# A minibinder on the proline-rich surface of ribosomal protein uL11

The starting design is a 64-residue helical minibinder that lays its first and third helices against large ribosomal subunit protein uL11 from Dehalococcoides mccartyi. All structures here are predicted, and each outcome is a computed assessment of the interface, not a measurement.

Target sequence: MAKKVKAIVKLQIPAGKANPAPPIGPALGQHGINIMGFCKEYNDRTASMAGTIVPAEITIYDDRSFTFITKTPPAADLLKKAAGVEAGSGTPSKSVVAVISKGQLREIASVKMKDLNAVNIEGAERIIEGTARSMGIKVE

Starting binder: GMSLEEYWDWWLELVKKGYSKEEIMEMLRKRIEREPGYAELLFKILKMVENYYDEVKEFYKEQQ

Here is the predicted structure of the unmutated complex.
Amino acid sequence: MAKKVKAIVKLQIPAGKANPAPPIGPALGQHGINIMGFCKEYNDRTASMAGTIVPAEITIYDDRSFTFITKTPPAADLLKKAAGVEAGSGTPSKSVVAVISKGQLREIASVKMKDLNAVNIEGAERIIEGTARSMGIKVE
Amino acid sequence: GMSLEEYWDWWLELVKKGYSKEEIMEMLRKRIEREPGYAELLFKILKMVENYYDEVKEFYKEQQ
Repeated sequence: MAKKVKAIVKLQIPAGKANPAPPIGPALGQHGINIMGFCKEYNDRTASMAGTIVPAEITIYDDRSFTFITKTPPAADLLKKAAGVEAGSGTPSKSVVAVISKGQLREIASVKMKDLNAVNIEGAERIIEGTARSMGIKVE
Repeated sequence: GMSLEEYWDWWLELVKKGYSKEEIMEMLRKRIEREPGYAELLFKILKMVENYYDEVKEFYKEQQ
């Protein structure tokens, strides 16, 4: 067996803003892995999602190598970023507060595909559009 | 005493201020001499500075 899992570290990291400060540095440094390599790779993968929290699940192997996956941000956070709105208010159904394009919707659905139980992109789009409507975000 | 995370923040700030690896490690060695009850934690921090200083310095250089 070439690799055995030594630890799994779960961190909540602002997209594009991974750095060696706590909690990342101490959490990963205790296992002796390449902290800066993680930060650079995470930031590269999540740069397009700036302004959201993108959780990382880091698998550390006993040879000090690592892999990680990113969990997708909540759909509401992605929609707020796309629409340029800071807050999805508690009463958005009374009026449209923002508009996004169908291209933006598809992009968000594509990002969320790995977390959704949708069989295809159209199914994912319908799920995300429902969320947008509940927030007062219209898709054009 | 300070926690692992607080000491980690502390030495990162010193790197940003331009302290050398040797200066930070010497501060930690002196602290170990003064507070032997915290030696286990302080040795962990010392080892982490030794192992990660160059990477941390390069990371903040790239962020500038």

On binder helix 1, Trp8 lies against target Ala21, Pro22, Gly25, Pro26 and Ile35 and hydrogen-bonds to the backbone of Pro20. On helix 3, Val56, Phe59 and Tyr60 gather around that same proline. Binder Tyr52 hydrogen-bonds to the backbone of target Ile33, and binder Glu62 forms a salt bridge with target Lys40. Every change below is made in the binder.

## Trial 1: Leu4 to Ser, Trp8 to Leu, Met48 to Tyr

This variant ranks worse than the starting design and cannot be placed reliably on the target. Leucine lacks tryptophan's broad ring and its hydrogen bond to target Pro20, a plausible cause. However, Leu4 and Met48, which both touch target Gln30, are replaced too.

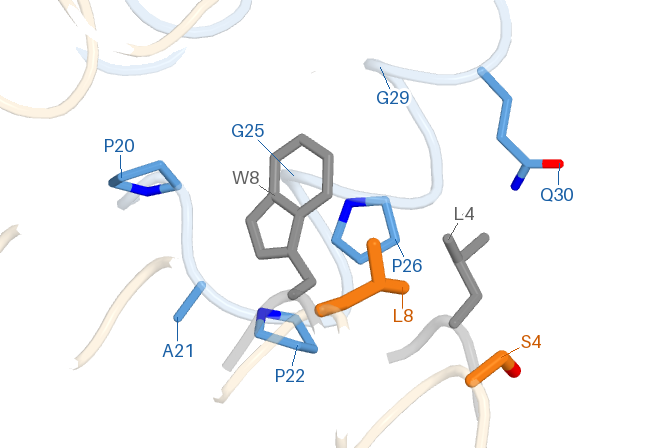
Trp8 to Leu and Leu4 to Ser, overlaid on the earlier pose near target Pro20, Pro26 and Gln30, with old side chains gray, new ones orange and target residues blue. Each close-up shows one of several predicted models, with close polar atoms joined by dashes; the description keeps to bonds found in a majority of the models.

## Trial 2: Glu55 to Phe, Val56 to Glu, Glu62 to Arg

The predicted effect is negative, and no dependable binding arrangement emerges. Charge may be the trouble: Glu56 puts a carboxylate where valine meets the nonpolar ring of target Pro20, and Arg62 sets a positive charge where glutamate pairs with target Lys40.

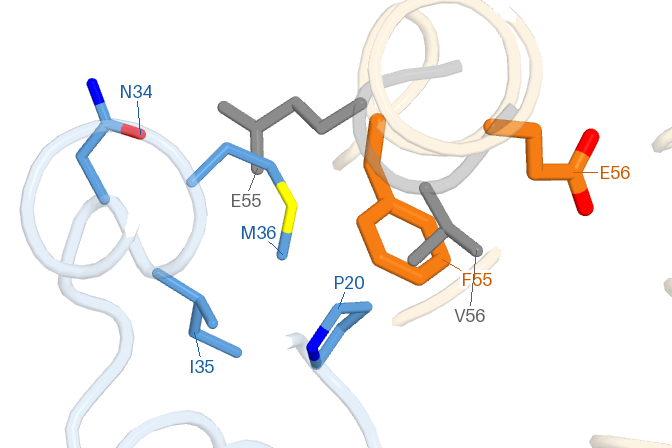
Glu55 to Phe and Val56 to Glu, overlaid on the earlier pose near target Pro20 and Met36.

## Trial 3: Glu5 to Phe, Asp9 to Trp, Phe59 to Leu

These changes are predicted to weaken binding, and the binder's placement becomes uncertain. Two large rings may crowd target Pro22, or leucine may cover target Asn19, Pro20 and Met36 less well than phenylalanine does.

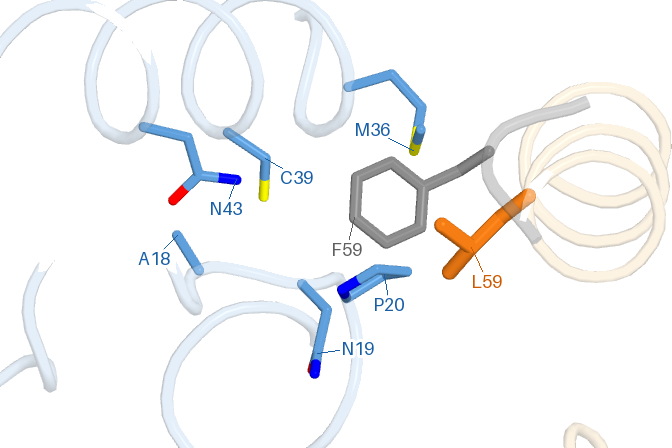
Phe59 to Leu beside target Asn19, Pro20 and Met36.

## Trial 4: Glu5 to Val, Leu12 to Met, Glu55 to Pro

The ranking hardly moves, so the starting design stays. Val5 still meets target Pro22 and Pro26, and Met12 reaches target Pro20 as well as Ala21, while Pro55 only grazes target Met36. Small gains and losses may cancel.

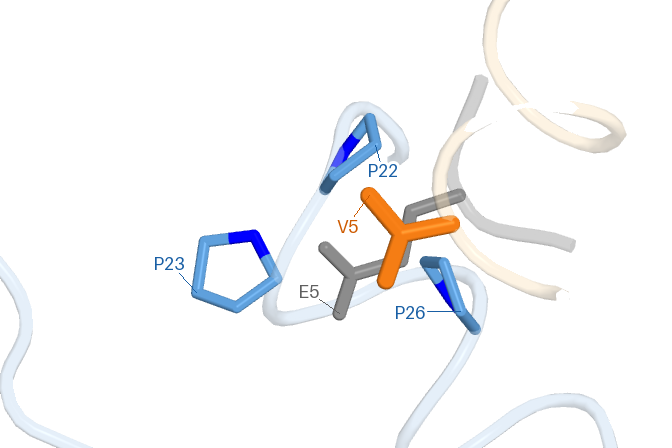
Glu5 to Val next to target Pro22, Pro23 and Pro26.

## Trial 5: Trp8 to Tyr, Asp9 to Leu, Phe59 to Trp

Predicted binding is essentially unchanged. Tyr8 gives up target Ala21 and Ile35 but keeps the backbone hydrogen bond to Pro20, as a hydroxyl can donate in place of the indole NH. Leu9 stays on target Pro22, and Trp59 holds target Asn19 and Pro20 while losing Met36. Both aromatic sites seem to accept another ring.

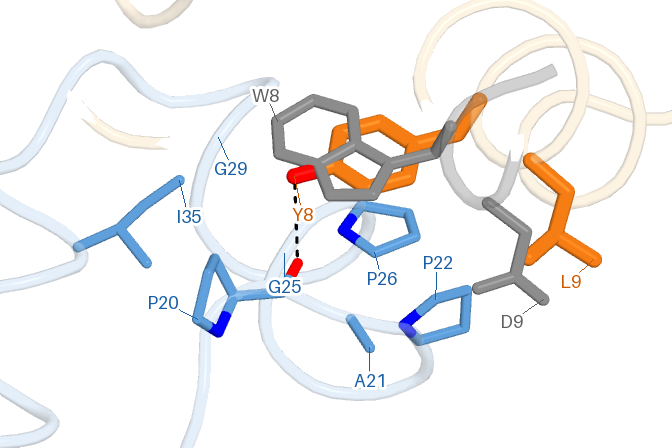
Trp8 to Tyr and Asp9 to Leu by target Pro20, Pro22 and Pro26.

## Trial 6: Glu5 to Asp, Trp8 to Tyr, Tyr52 to His

This combination ranks about level with the start. Tyr8 again bonds to target Pro20, while His52 moves its backbone hydrogen bond from target Ile33 to Gly29. The shorter Asp5 loses target Pro26, and binder Val56 slips off target Pro20, with no evident net cost.

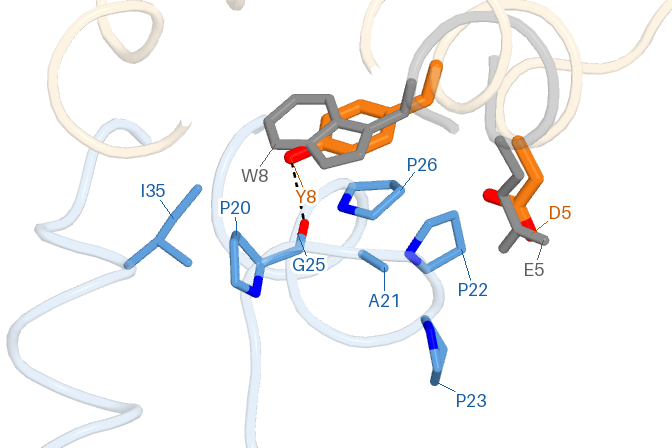
Trp8 to Tyr and Glu5 to Asp near target Pro20, Pro22 and Pro26.

## Trial 7: Glu55 to Arg, Phe59 to Lys, Glu62 to Asp

The variant is predicted to bind worse, with no trustworthy pose. Two positive side chains now occupy positions that faced the hydrophobic target Met36, and an aromatic partner for target Pro20 is gone. Asp62 may also be too short to reach target Lys40. Any of these could contribute.

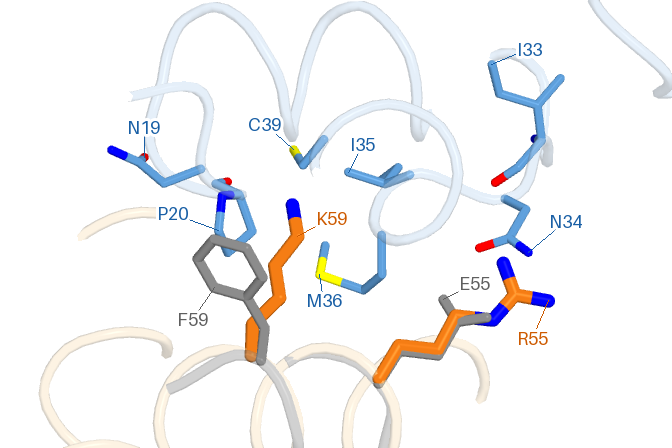
Phe59 to Lys and Glu55 to Arg, overlaid on the earlier pose near target Pro20 and Met36.

## Trial 8: Leu4 to Thr, Trp8 to Val, Tyr52 to Thr

This set ranks worse and leaves the docking uncertain. Valine and threonine are probably too short to replace the rings that reach the target backbone at Pro20 and Ile33. All three new residues are also beta-branched, which tends to destabilize helices.

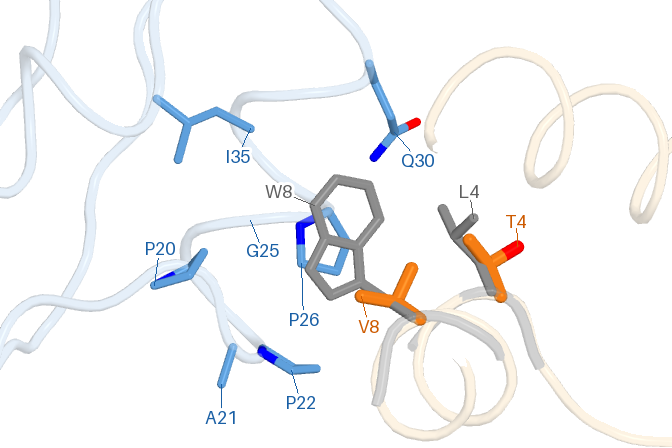
Trp8 to Val and Leu4 to Thr, overlaid on the earlier pose near target Pro20, Pro26 and Gln30.

## Trial 9: Glu5 to Met, Val56 to Ile, Tyr60 to Phe

The predicted effect is neutral. Met5 trades target Pro22 for Pro23 while keeping Pro26, and Ile56 stays against target Pro20. Phe60 no longer touches that proline consistently, which suggests that position 60 makes a secondary contact.

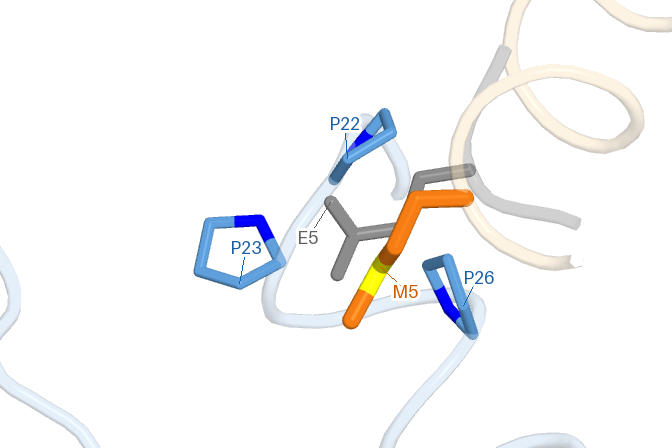
Glu5 to Met beside target Pro22, Pro23 and Pro26.

## Trial 10: Trp8 to Tyr, Tyr52 to His, Phe59 to Tyr

The design ranks much like the start. Tyr8 bonds to the target backbone at Pro20, His52 does so at Gly29, and Tyr59 keeps phenylalanine's contacts. Binder Glu55 gains a hydrogen bond to the backbone of target Ile35, perhaps offset by binder Leu4 and Glu5 leaving target Pro26 and Pro22, respectively.

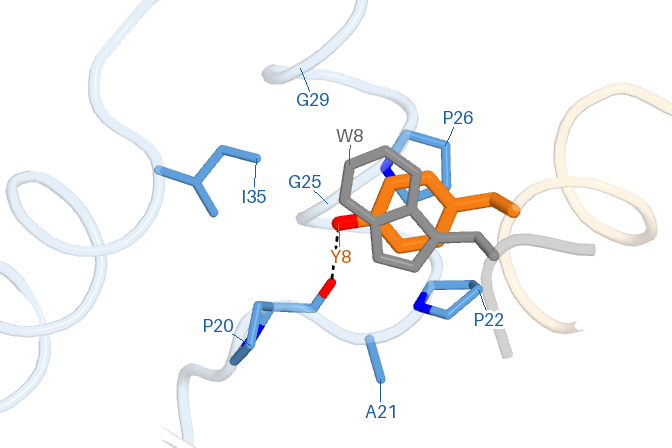
Trp8 to Tyr against target Pro20, Pro22, Gly25 and Pro26.

## Trial 11: Trp8 to Tyr, Phe59 to Leu, Glu62 to Trp

Binding is predicted to weaken, and the complex is too uncertain to inspect. Tyr8 is tolerated in earlier trials, so suspicion falls on losing the ring at 59, as in trial 3, or the salt bridge to target Lys40.

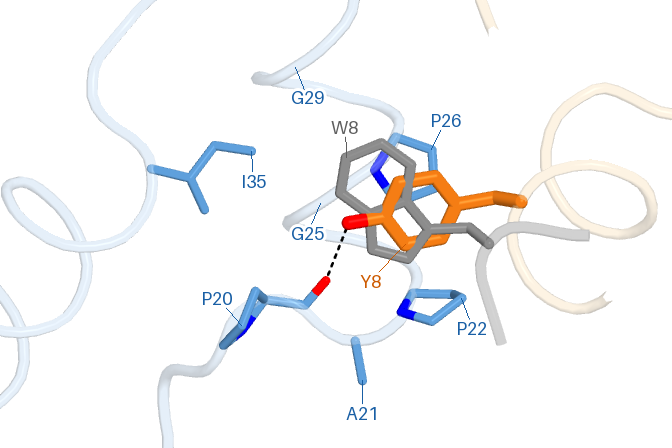
Trp8 to Tyr with target Pro20, Pro22 and Ile35.

## Trial 12: Leu4 to Lys, Glu55 to Phe, Phe59 to Tyr

Here the predicted effect is negative, with no reliable placement. Since Tyr59 is tolerated in trial 10, the likelier causes are a charged lysine where leucine meets target Pro26 and Gln30, or a bulky Phe55 beside target Met36.

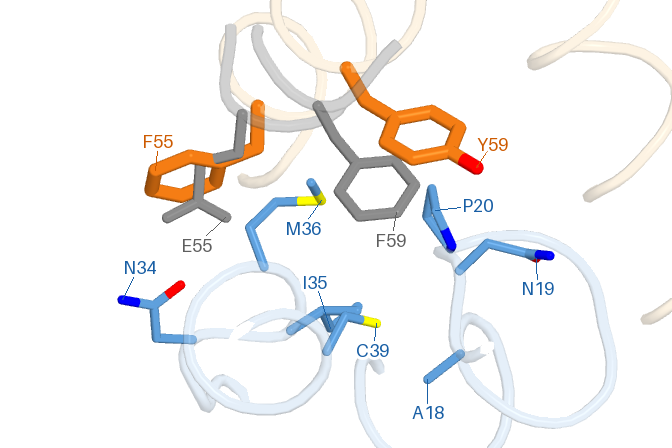
Phe59 to Tyr and Glu55 to Phe near target Pro20, Asn34 and Met36.

## Trial 13: Leu12 to Val, Tyr52 to Gln, Phe59 to Tyr

The variant ranks about the same, leaving the start as the best design so far. Gln52 preserves the backbone hydrogen bond to target Ile33, so this site appears not to need a ring, and Tyr59 retains its neighbors. Val12 loses target Ala21, while binder Trp8 gains packing against target Pro20 and binder Val56 loses it.

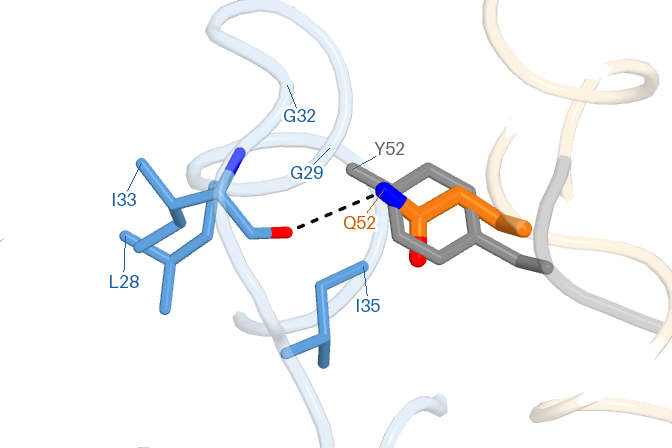
Tyr52 to Gln beside target Gly29, Ile33 and Ile35.

## Trial 14: Trp8 to Tyr, Tyr52 to Asn, Phe59 to Tyr

This variant ranks far better and becomes the best design so far. Asn52 rests against target Ile35 and hydrogen-bonds to its backbone instead of that of Ile33. Tyr8 keeps its bond to target Pro20 and also touches Ile35, and Tyr59 covers target Asn19, Pro20 and Met36. Binder Glu55 gains a hydrogen bond to target Asn34, while binder Leu4 and Glu5 lose the same contacts as in trial 10.

That trial differs only in having His52, so asparagine makes the difference in this background. Its short amide probably lets helix 3 settle more favorably along target Asn34 and Ile35. Whether it would help without the two tyrosines is untested.

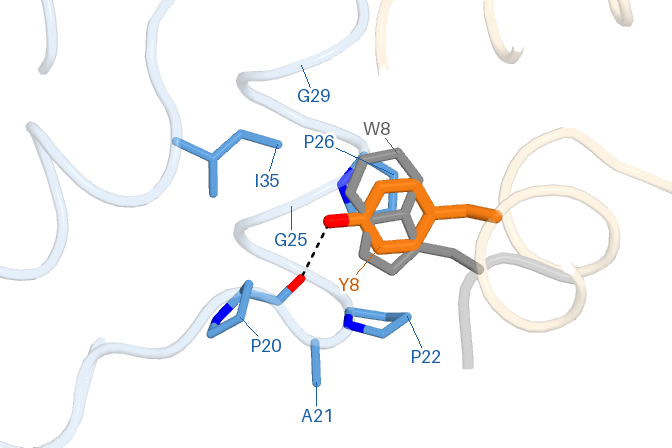
Trp8 to Tyr among target Pro20, Pro22, Pro26 and Ile35.

## Trial 15: Asp9 to Lys, Asp54 to Glu, Val56 to Ile

Added to the trial 14 design, these changes are predicted to strengthen binding, and all are kept. Lys9 still meets target Pro22, Ile56 meets target Pro20, and Glu54 has no consistent target partner. Binder Glu5 shifts from target Pro26 to Pro22, and binder Lys47 comes close to the like-charged target Arg64. Isoleucine may fit the proline more snugly, but it is also part of the neutral trial 9, so the cause remains open.

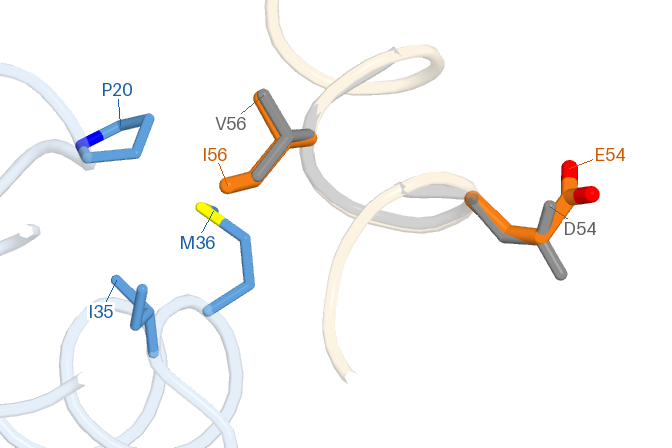
Val56 to Ile and Asp54 to Glu, with target Pro20, Ile35 and Met36.

## Trial 16: Glu6 to Asp, Lys47 to Arg, Lys57 to Arg

The result is predicted to bind better than the trial 15 design, and the changes are kept. None of the new residues touches the target steadily. Position 47 remains positive but no longer sits close to target Arg64, which may ease repulsion. Otherwise the contacts do not explain the gain.

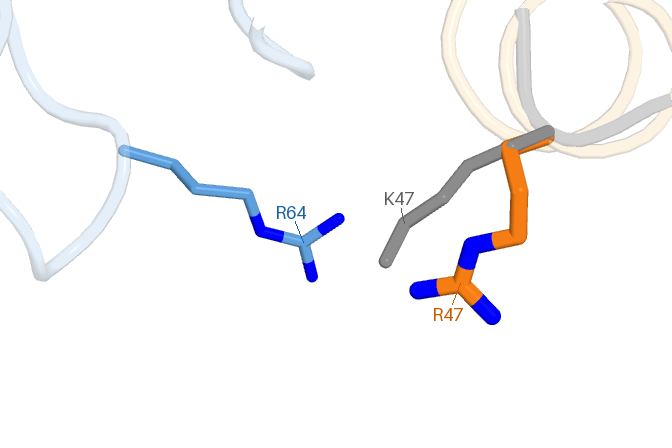
Lys47 to Arg, with target Arg64.

## The overall best design

The trial 16 design, carrying all the changes from trials 14, 15 and 16, ranks far better than the start and has a confidently predicted interface.

Final binder: GMSLEDYYKWWLELVKKGYSKEEIMEMLRKRIEREPGYAELLFKILRMVENNYEEIREYYKEQQ

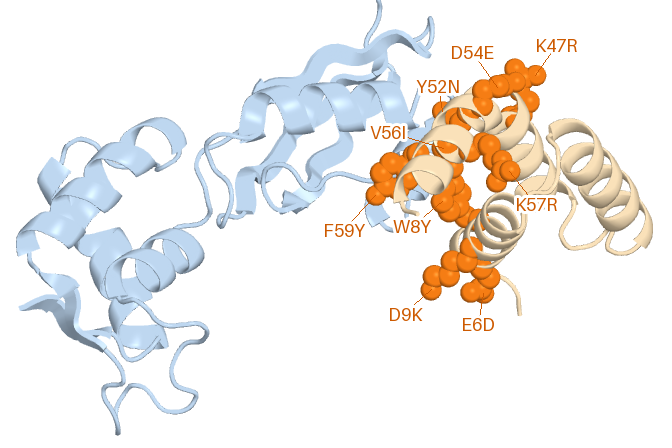
The final complex, with the target pale blue, the binder pale orange and side chains that differ from the start as orange spheres.

## What this target wants from a binder

The predictions favor rings against the target's prolines, together with hydrogen bonds to its exposed backbone. Binder position 8 suits an aromatic donor, Trp or Tyr, that can reach target Pro20. Position 59 accepts Phe, Trp or Tyr over target Asn19 and Pro20. At position 52, several polar side chains are tolerated, but the clearest preference, alongside Tyr8 and Tyr59, is for asparagine bonding to target Ile35. A hydrophobic residue at 56 and a Glu55 that reaches target Asn34 support this core, while binder positions 5 and 12 appear more forgiving.

The predictions disfavor nonaromatic residues at binder positions 8 and 59, polar replacements for Leu4, Phe or Arg at 55, and Glu at 56, although each occurs only with other changes. Every variant replacing Glu62 also ranks worse, yet its salt bridge is absent from the final interface, so that pairing does not look essential.